# Fitting a nanobody to a charged helix on a tail assembly chaperone

An exposed, charged helix is an awkward surface to bind. Water already solvates its side chains, and a binder must replace the hydrogen bonds it displaces while accommodating acidic and basic groups side by side. That was the problem posed by this site on a tail assembly chaperone.

Target sequence: MNADKFNRVIEEQLDRSSNVLLKKSTEYATDTDRLHNFKVAAALQGCDAKKALQGMMAKHTVSIYDMCNSNDIFGEEMWNEKITDHINYLLLLQAVVTEEREKMQEDPTATALESAVAYAE

Starting nanobody: QVQLQESGGGLVQAGDSLRLSCAASGRTSSIETMGWFRQAPGKEREFVAASTLTTKYADSVKGRFTISRNNAKNTVYLQMNSLKPEDTAVYYCVASERILLFLGRYPDEYEYWGQGTQVTVSS

Computed backbone of the complex, before any changes:
């Protein structure tokens, strides 16, 4: 695959993901917290948001592995859907991890950890 | 459906400025990306600029042209400064219902096209 075609394939995928995640959501009452579902799931399970997200993502990971291991031929629409779902959960994980890191920076323990990491380099 | 109407084209001298406008009508709430293409005589349609969540420009116009939008009026503008004879073309307003953040440089990515407005830059 030449560089121009490769770049186009990647750009199309990134825009598919962007159109799902960056358009205004209408499925839930709150536009104020894009991570609402993961926080509710975490509260219901007694865990943090990244563990709740991991649990919700697991079926999408399995779907990709099953499709890759199958001898069946899948259509473009199904590949686009499953790949987009998996990528989007990883992008949401990035948002969850970012929010948790920012909360740790308000804690003196998080500041001490950052100093220890810098020293170890 | 969405209809696009360009205005502001004309004849100017090299070094002059010109401002194009494009008004969108119809189902304008579905529009995520607006932009501009141009076509010089005997050439293919060429990307000029696009506005979605961010703005993008062709290398040939970067620093000289500025795209802006007035969402309340469903209007996109192209401010063209330091015009050159090479900028002579029919300028087309374009729109898409998709966010074209990484895409947006190819004509087949846009569902809606205006009729075009002529810009002529003389030496």
């Amino acid at each position: 695959m030449n560089a121009d075609k490769f770049n186009r394939v990647i750009e199309e995928q990134l825009d598919r993901s962007s159109n799902v995640l960056l358009k205004k959501s209408t499925e839930y009452a709150t536009d104020t917290d894009r991570l609402h579902n993961f926080k509710v799931a975490a509260a219901l399970q007694g865990c943090d948001a990244k563990k709740a997200l991991q649990g919700m993502m697991a079926k999408h990971t399995v779907s990709i592995y099953d499709m890759c291991n199958s001898n069946d031929i899948f259509g473009e629409e199904m590949w686009n859907e499953k790949i987009t779902d998996h990528i989007n959960y990883l992008l949401l994980l990035q948002a969850v991890v970012t929010e948790e890191r920012e909360k740790m920076q308000e804690d003196p323990t998080a500041t001490a950890l950052e100093s220890a990491v810098a020293y170890a380099e | 459906q969405v209809q696009l109407q360009e205005s502001g084209g004309g004849l100017v001298q090299a070094g002059d400025s010109l401002r194009l406008s494009c008004a969108a009508s119809g189902r304008t709430s579905s529009i995520e990306t607006m932009g501009w293409f141009r076509q010089a005589p005997g050439k293919e349609r060429e990307f000029v600029a696009a506005s979605t969540l961010t703005t993008k420009y062709a290398d040939s116009v970067k620093g000289r042209f500025t795209i802006s939008r007035n969402n309340a009026k469903n209007t996109v503008y192209l401010q063209m400064n330091s015009l050159k004879p090479e900028d002579t073309a029919v300028y087309y307003c374009v729109a898409s219902e998709r966010i074209l953040l990484f895409l947006g440089r190819y004509p087949d990515e846009y569902e809606y096209w205006g009729q075009g407005t002529q810009v002529t830059v003389s030496s």

Residues are numbered sequentially along each chain, without an antibody numbering scheme. All structures and changes in binding were computed, not measured.

The target helix presented R8, an acidic cluster of E11, E12 and D15, and also L14, S18, N19 and L22, with K23 in the following loop. The nanobody approached mainly through CDR3, whose backbone hydrogen-bonded to target D15, N19 and K23. Each round mutated the incumbent, the best design so far. Mutations were in the binder's CDR3 unless noted.

## Round 1: R98Q/F102Y/G104S

R98Q/F102Y/G104S ranked far lower than the starting design. Binder F102 had rested against target E11, L14 and D15, while R98 grazed target N19 and G104 had no stable contact. The variant could not be placed reliably, so its contacts offered no explanation.

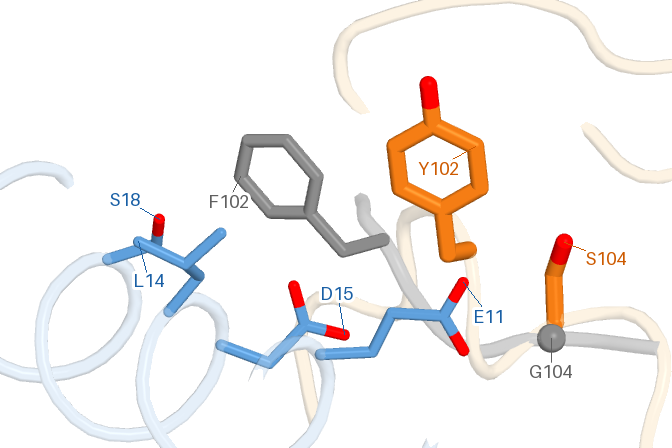
F102Y and G104S overlaid on the earlier pose, with old side chains gray, new ones orange, and target E11, L14, D15 and S18 blue. These views use one predicted model apiece and draw its polar contacts as dashes; the description keeps to bonds found in a majority of the models.

## Round 2: L103R

L103R left the ranking about level, and leucine stayed. Arginine kept the backbone hydrogen bond to target D15 and added salt bridges to E11 and E12, but binder E109 lost its bridge to target R8. The gains and the loss may have cancelled.

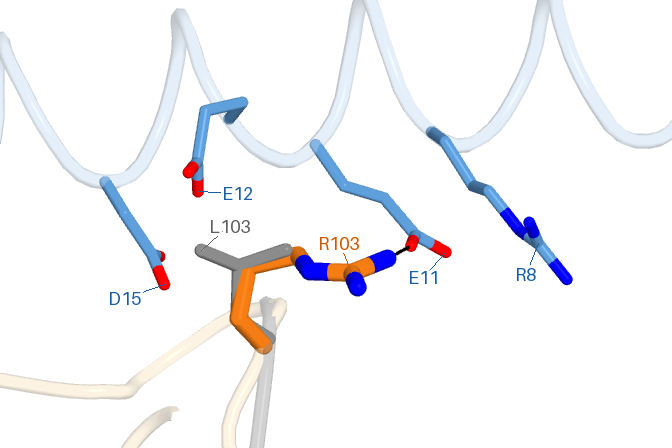
L103R beside target R8, E11, E12 and D15.

## Round 3: R98Q/F102Y/L103T

R98Q/F102Y/L103T ranked higher and became the incumbent. Q98 settled against target N19, and Y102 retained the phenylalanine's contacts. T103 gave up touching target R8 but added a hydrogen bond to D15, whose carboxylate suits a hydroxyl donor. Binder R105 also gained a salt bridge to target E11. This variant differed from that of round 1 at both 103 and 104, so threonine could not take sole credit.

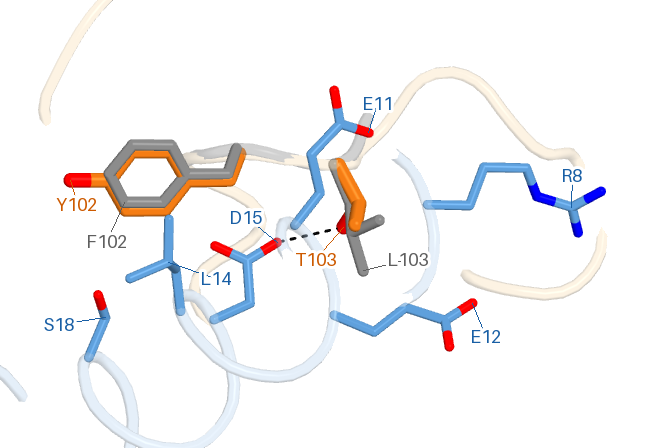
L103T and F102Y among target R8, E11, E12, L14, D15 and S18.

## Round 4: E32I/L101E/D108E

With E32I/L101E/D108E, the design ranked far lower and had no dependable pose. In the incumbent, CDR1 residue E32 lay against target K23, the L101 backbone bonded to target D15, and D108 then lacked a steady partner. Glutamate at 101 may have been repelled by D15, though it was not tested alone.

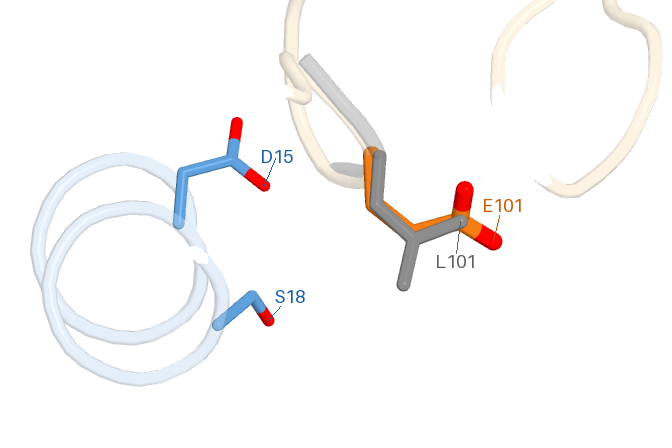
L101E overlaid on the earlier pose near target D15 and S18.

## Round 5: G104A

G104A ranked higher and was carried forward. Neither residue made lasting contact with the target, but binder Y106 gained a hydrogen bond to target E11. Alanine permits fewer backbone conformations than glycine, so it plausibly helped by shaping the loop.

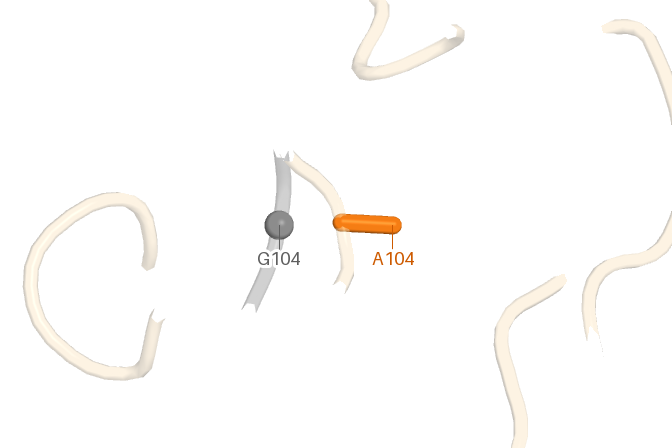
G104A, with no target residue near enough to draw.

## Round 6: L53M/R105H/Y106R

L53M/R105H/Y106R fell far below the incumbent. In CDR2, M53 still met target L22, but H105 lost the salt bridge to target E11. R106 formed its own bridge to E11 while bringing positive charge close to target R8. The pose shifted and binder E109 lost its bridge to R8, consistent with a poorer arrangement of charges.

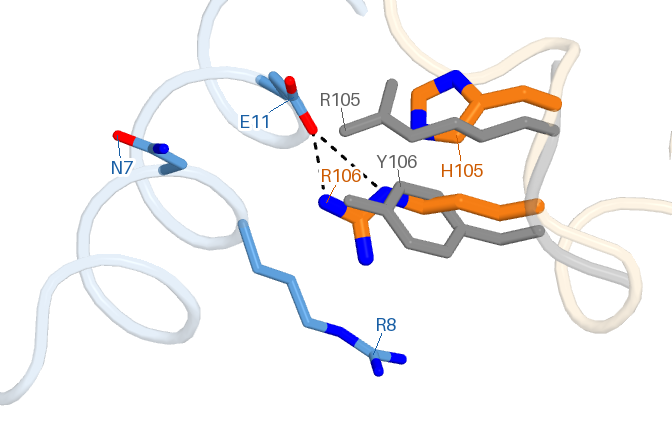
Y106R and R105H near target N7, R8 and E11.

## Round 7: L100R/D108L/E109V

L100R/D108L/E109V ranked lower. Position 100 only brushed target D15 before and after. The hydrophobic replacements at 108 and 109 removed their salt bridges to target R8, which probably outweighed any relief of repulsion between binder E109 and target E12.

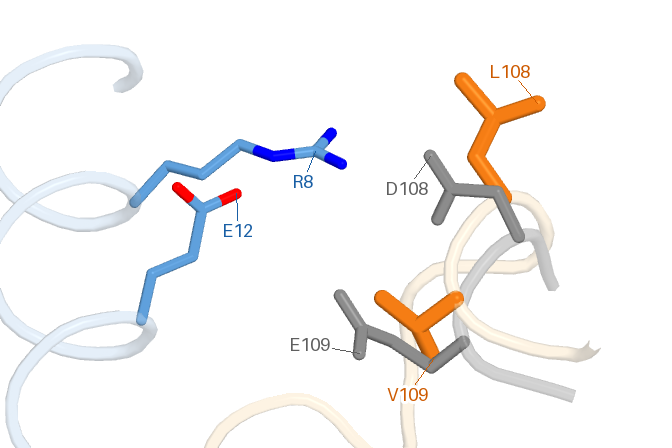
E109V and D108L beside target R8 and E12.

## Round 8: Q98I/I99P/Y106D

Q98I/I99P/Y106D ranked far lower, and its placement was uncertain. Binder Q98 had contacted target N19, while I99 lay along N19, L22 and K23 with a backbone hydrogen bond to N19. Proline, constrained and lacking an amide hydrogen, could have disrupted that arrangement. Aspartate at 106 may also have repelled target E11.

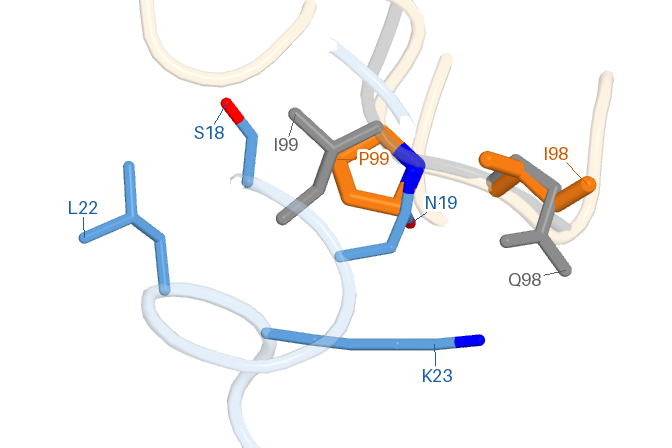
I99P and Q98I overlaid on the earlier pose by target S18, N19, L22 and K23.

## Round 9: L53I/T103G/Y106F

A far lower ranking followed L53I/T103G/Y106F, and no convincing pose emerged. The mutations altered the side chain beside target L22 and removed the hydroxyls at 103 and 106, residues that had hydrogen-bonded to target D15 and E11, respectively. Losing those donors was a plausible cause, as was glycine's flexibility.

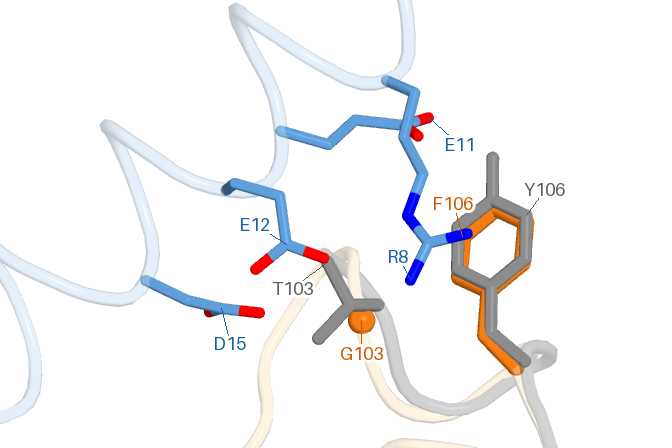
T103G and Y106F overlaid on the earlier pose by target R8, E11, E12 and D15.

## Round 10: Y102L/R105Y/D108E

Y102L/R105Y/D108E ranked far lower. In a shifted pose, L102 kept its backbone bond to target D15 but no longer nestled against it, and Y105 lost the salt bridge to target E11. Since E108 still bridged to target R8, the other mutations seemed likelier causes.

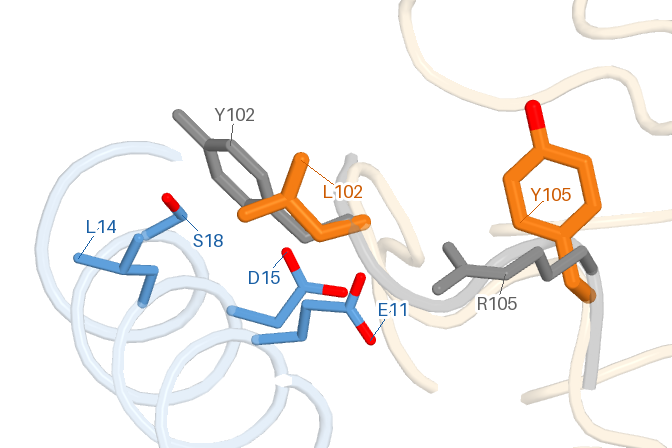
Y102L and R105Y near target E11, L14, D15 and S18.

## Round 11: L101Y

On its own, L101Y sent the design far lower in the ranking. Leucine had bonded to target D15 through its backbone, whereas the tyrosine variant could not be positioned with confidence. A bulky ring may not have fitted here: a side chain can matter even when the backbone makes the contact.

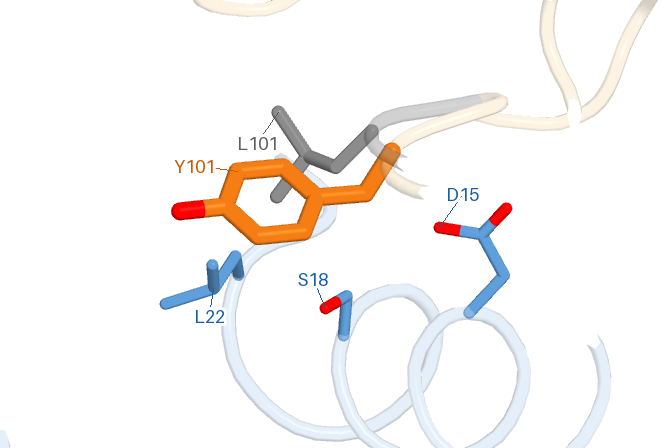
L101Y overlaid on the earlier pose near target D15, S18 and L22.

## Round 12: Y106Q

Y106Q ranked far lower. Tyrosine had leaned on target R8 and hydrogen-bonded to E11, but glutamine only skimmed the surface. The pose moved, and binder E109 lost its bridge to R8. The position apparently needed a ring and a polar tip together, which also fitted the results with arginine, aspartate and phenylalanine.

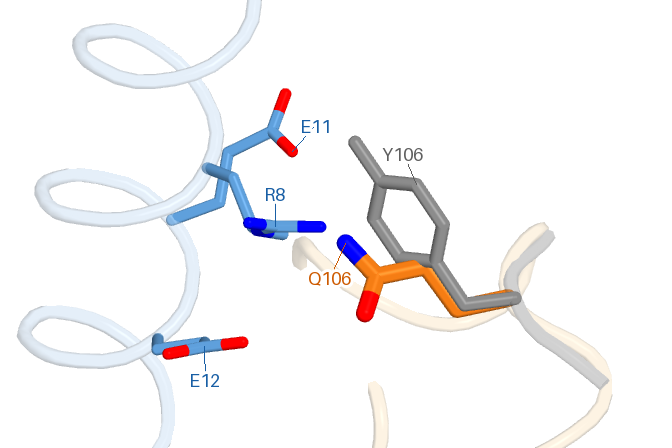
Y106Q beside target R8, E11 and E12.

## Round 13: L53A/L100I/E109T

L53A/L100I/E109T roughly tied with the incumbent and was not kept. A53 lost contact with target L22, I100 remained peripheral, and T109 shed both the bridge to target R8 and the like-charge approach to E12. Those contacts appeared dispensable in this combination, pointing to D108L as the likelier liability in round 7.

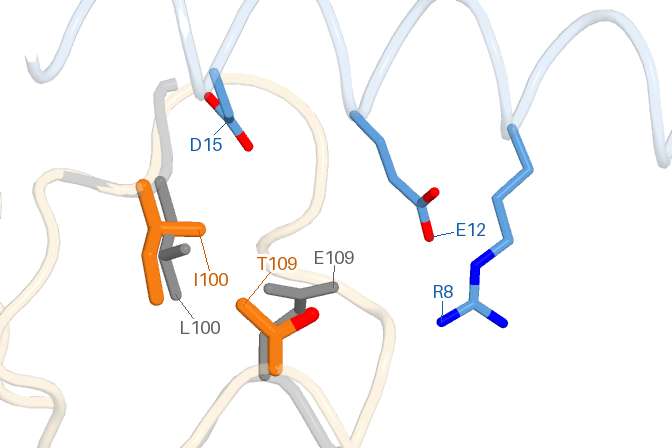
E109T and L100I near target R8, E12 and D15.

## Round 14: L100F/Y102F/D108L

L100F/Y102F/D108L ranked far lower, with no trustworthy pose. It enlarged a marginal residue near target D15, restored the original phenylalanine at 102, and removed the carboxylate at 108 that had paired with target R8. The last was a reasonable suspect, but was not isolated.

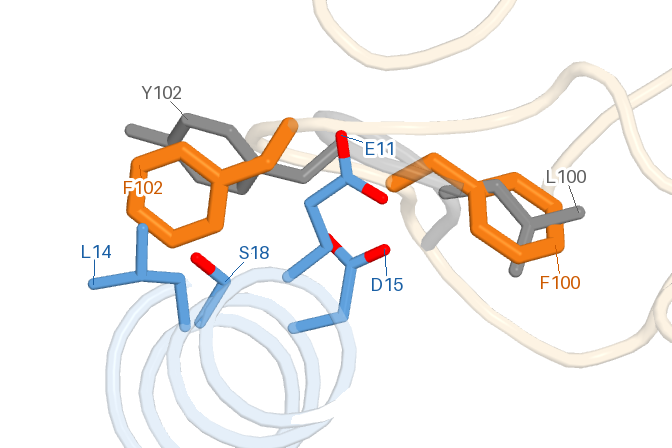
Y102F and L100F overlaid on the earlier pose by target E11, L14, D15 and S18.

## Round 15: L101V/D108N/E109D

The L101V/D108N/E109D variant came out far lower. V101 preserved the backbone bond to target D15, and D109 still bridged to target R8, but neutral N108 lost its hold. Charge at 108 again seemed important, although the branching of valine could also have strained the loop.

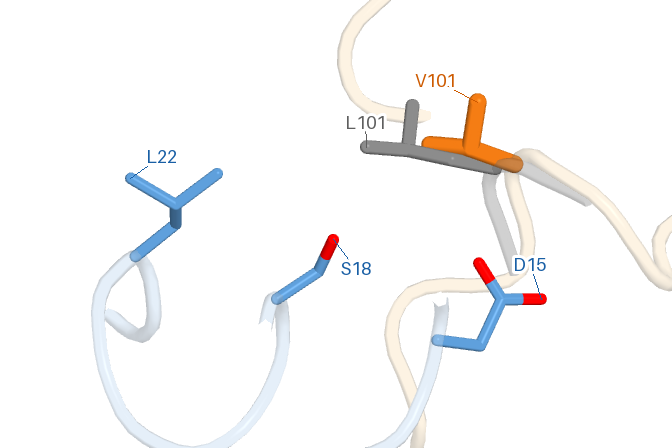
L101V near target D15, S18 and L22.

## Round 16: L100R/L101Q/E109K

L100R/L101Q/E109K ranked higher and replaced the incumbent. R100 hardly reached target D15, Q101 kept the backbone bond to it, and binder I99 gained contact with target S18. The charge reversal at 109 exchanged partners: lysine lay against target E12 and formed a salt bridge with it, while approaching the like charge of R8. Any of these mutations could have contributed.

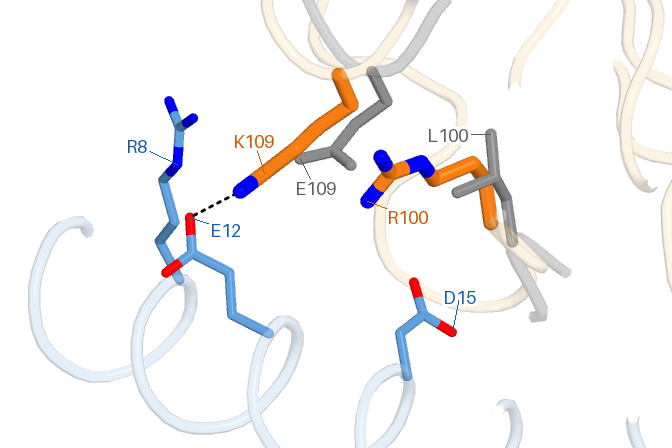
E109K and L100R beside target R8, E12 and D15.

## Round 17: L53P/Q98N/Y102K

L53P/Q98N/Y102K ranked lower. P53 lost contact with target L22, N98 added a hydrogen bond to target K23, and K102 kept the tyrosine's partners. Because losing the L22 contact had been tolerated in round 13, the contacts did not readily explain the decline.

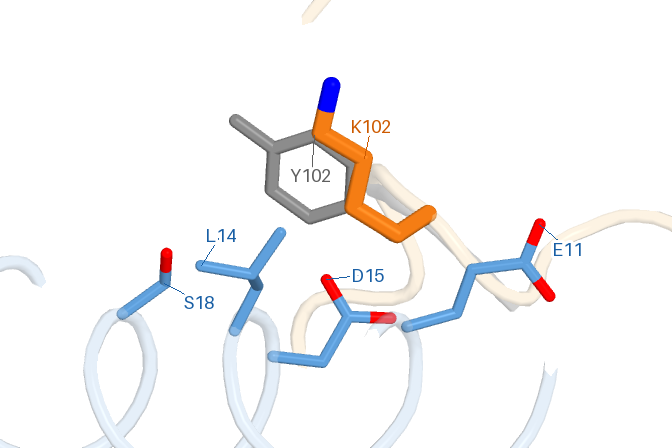
Y102K near target E11, L14, D15 and S18.

## Round 18: K109M

K109M made little difference to the ranking, so lysine remained. Methionine still rested on target E12, with neither the salt bridge nor the like charge near R8. The lysine's attraction and repulsion may therefore have roughly balanced.

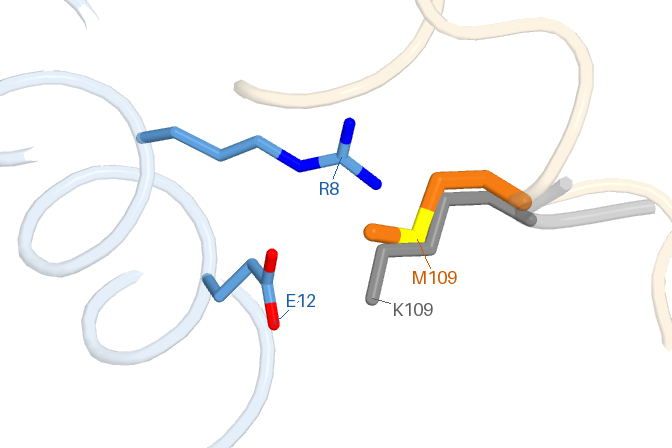
K109M beside target R8 and E12.

## What this target wants from a binder

The best design came from round 16. It carried R98Q/L100R/L101Q/F102Y/L103T/G104A/E109K, ranked far higher than the start, and had a confidently predicted interface.

Final nanobody: QVQLQESGGGLVQAGDSLRLSCAASGRTSSIETMGWFRQAPGKEREFVAASTLTTKYADSVKGRFTISRNNAKNTVYLQMNSLKPEDTAVYYCVASEQIRQYTARYPDKYEYWGQGTQVTVSS

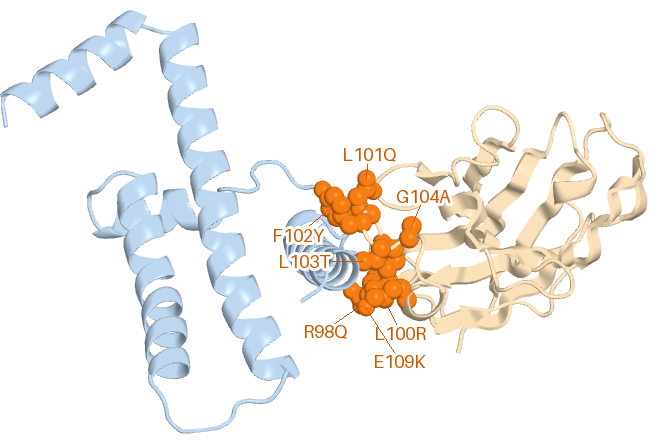
The final complex, with the target pale blue, the binder pale orange, and side chains differing from the start as orange spheres.

The predictions favored a CDR3 whose backbone hydrogen-bonded to target D15 through positions 101 to 103, to N19 through I99, and to K23 through E97. Around that frame, the best design laid hydrophobic I99 against target L22, aromatic Y102 against L14, and hydroxyl-bearing T103 beside D15.

Single mutations gave the clearest preferences: tyrosine at 106 to span target R8 and E11, alanine over glycine at 104, and no tyrosine at 101, where leucine and glutamine were accommodated. Combined mutations also suggested keeping positive R105 for target E11 and negative D108 for target R8. Binder position 109 was more permissive, and extra salt bridges alone did not ensure better predicted binding.

The predictions argued, more tentatively, against proline at 99, glycine at 103, and acidic side chains at 101 or 106, beside the target's own carboxylates.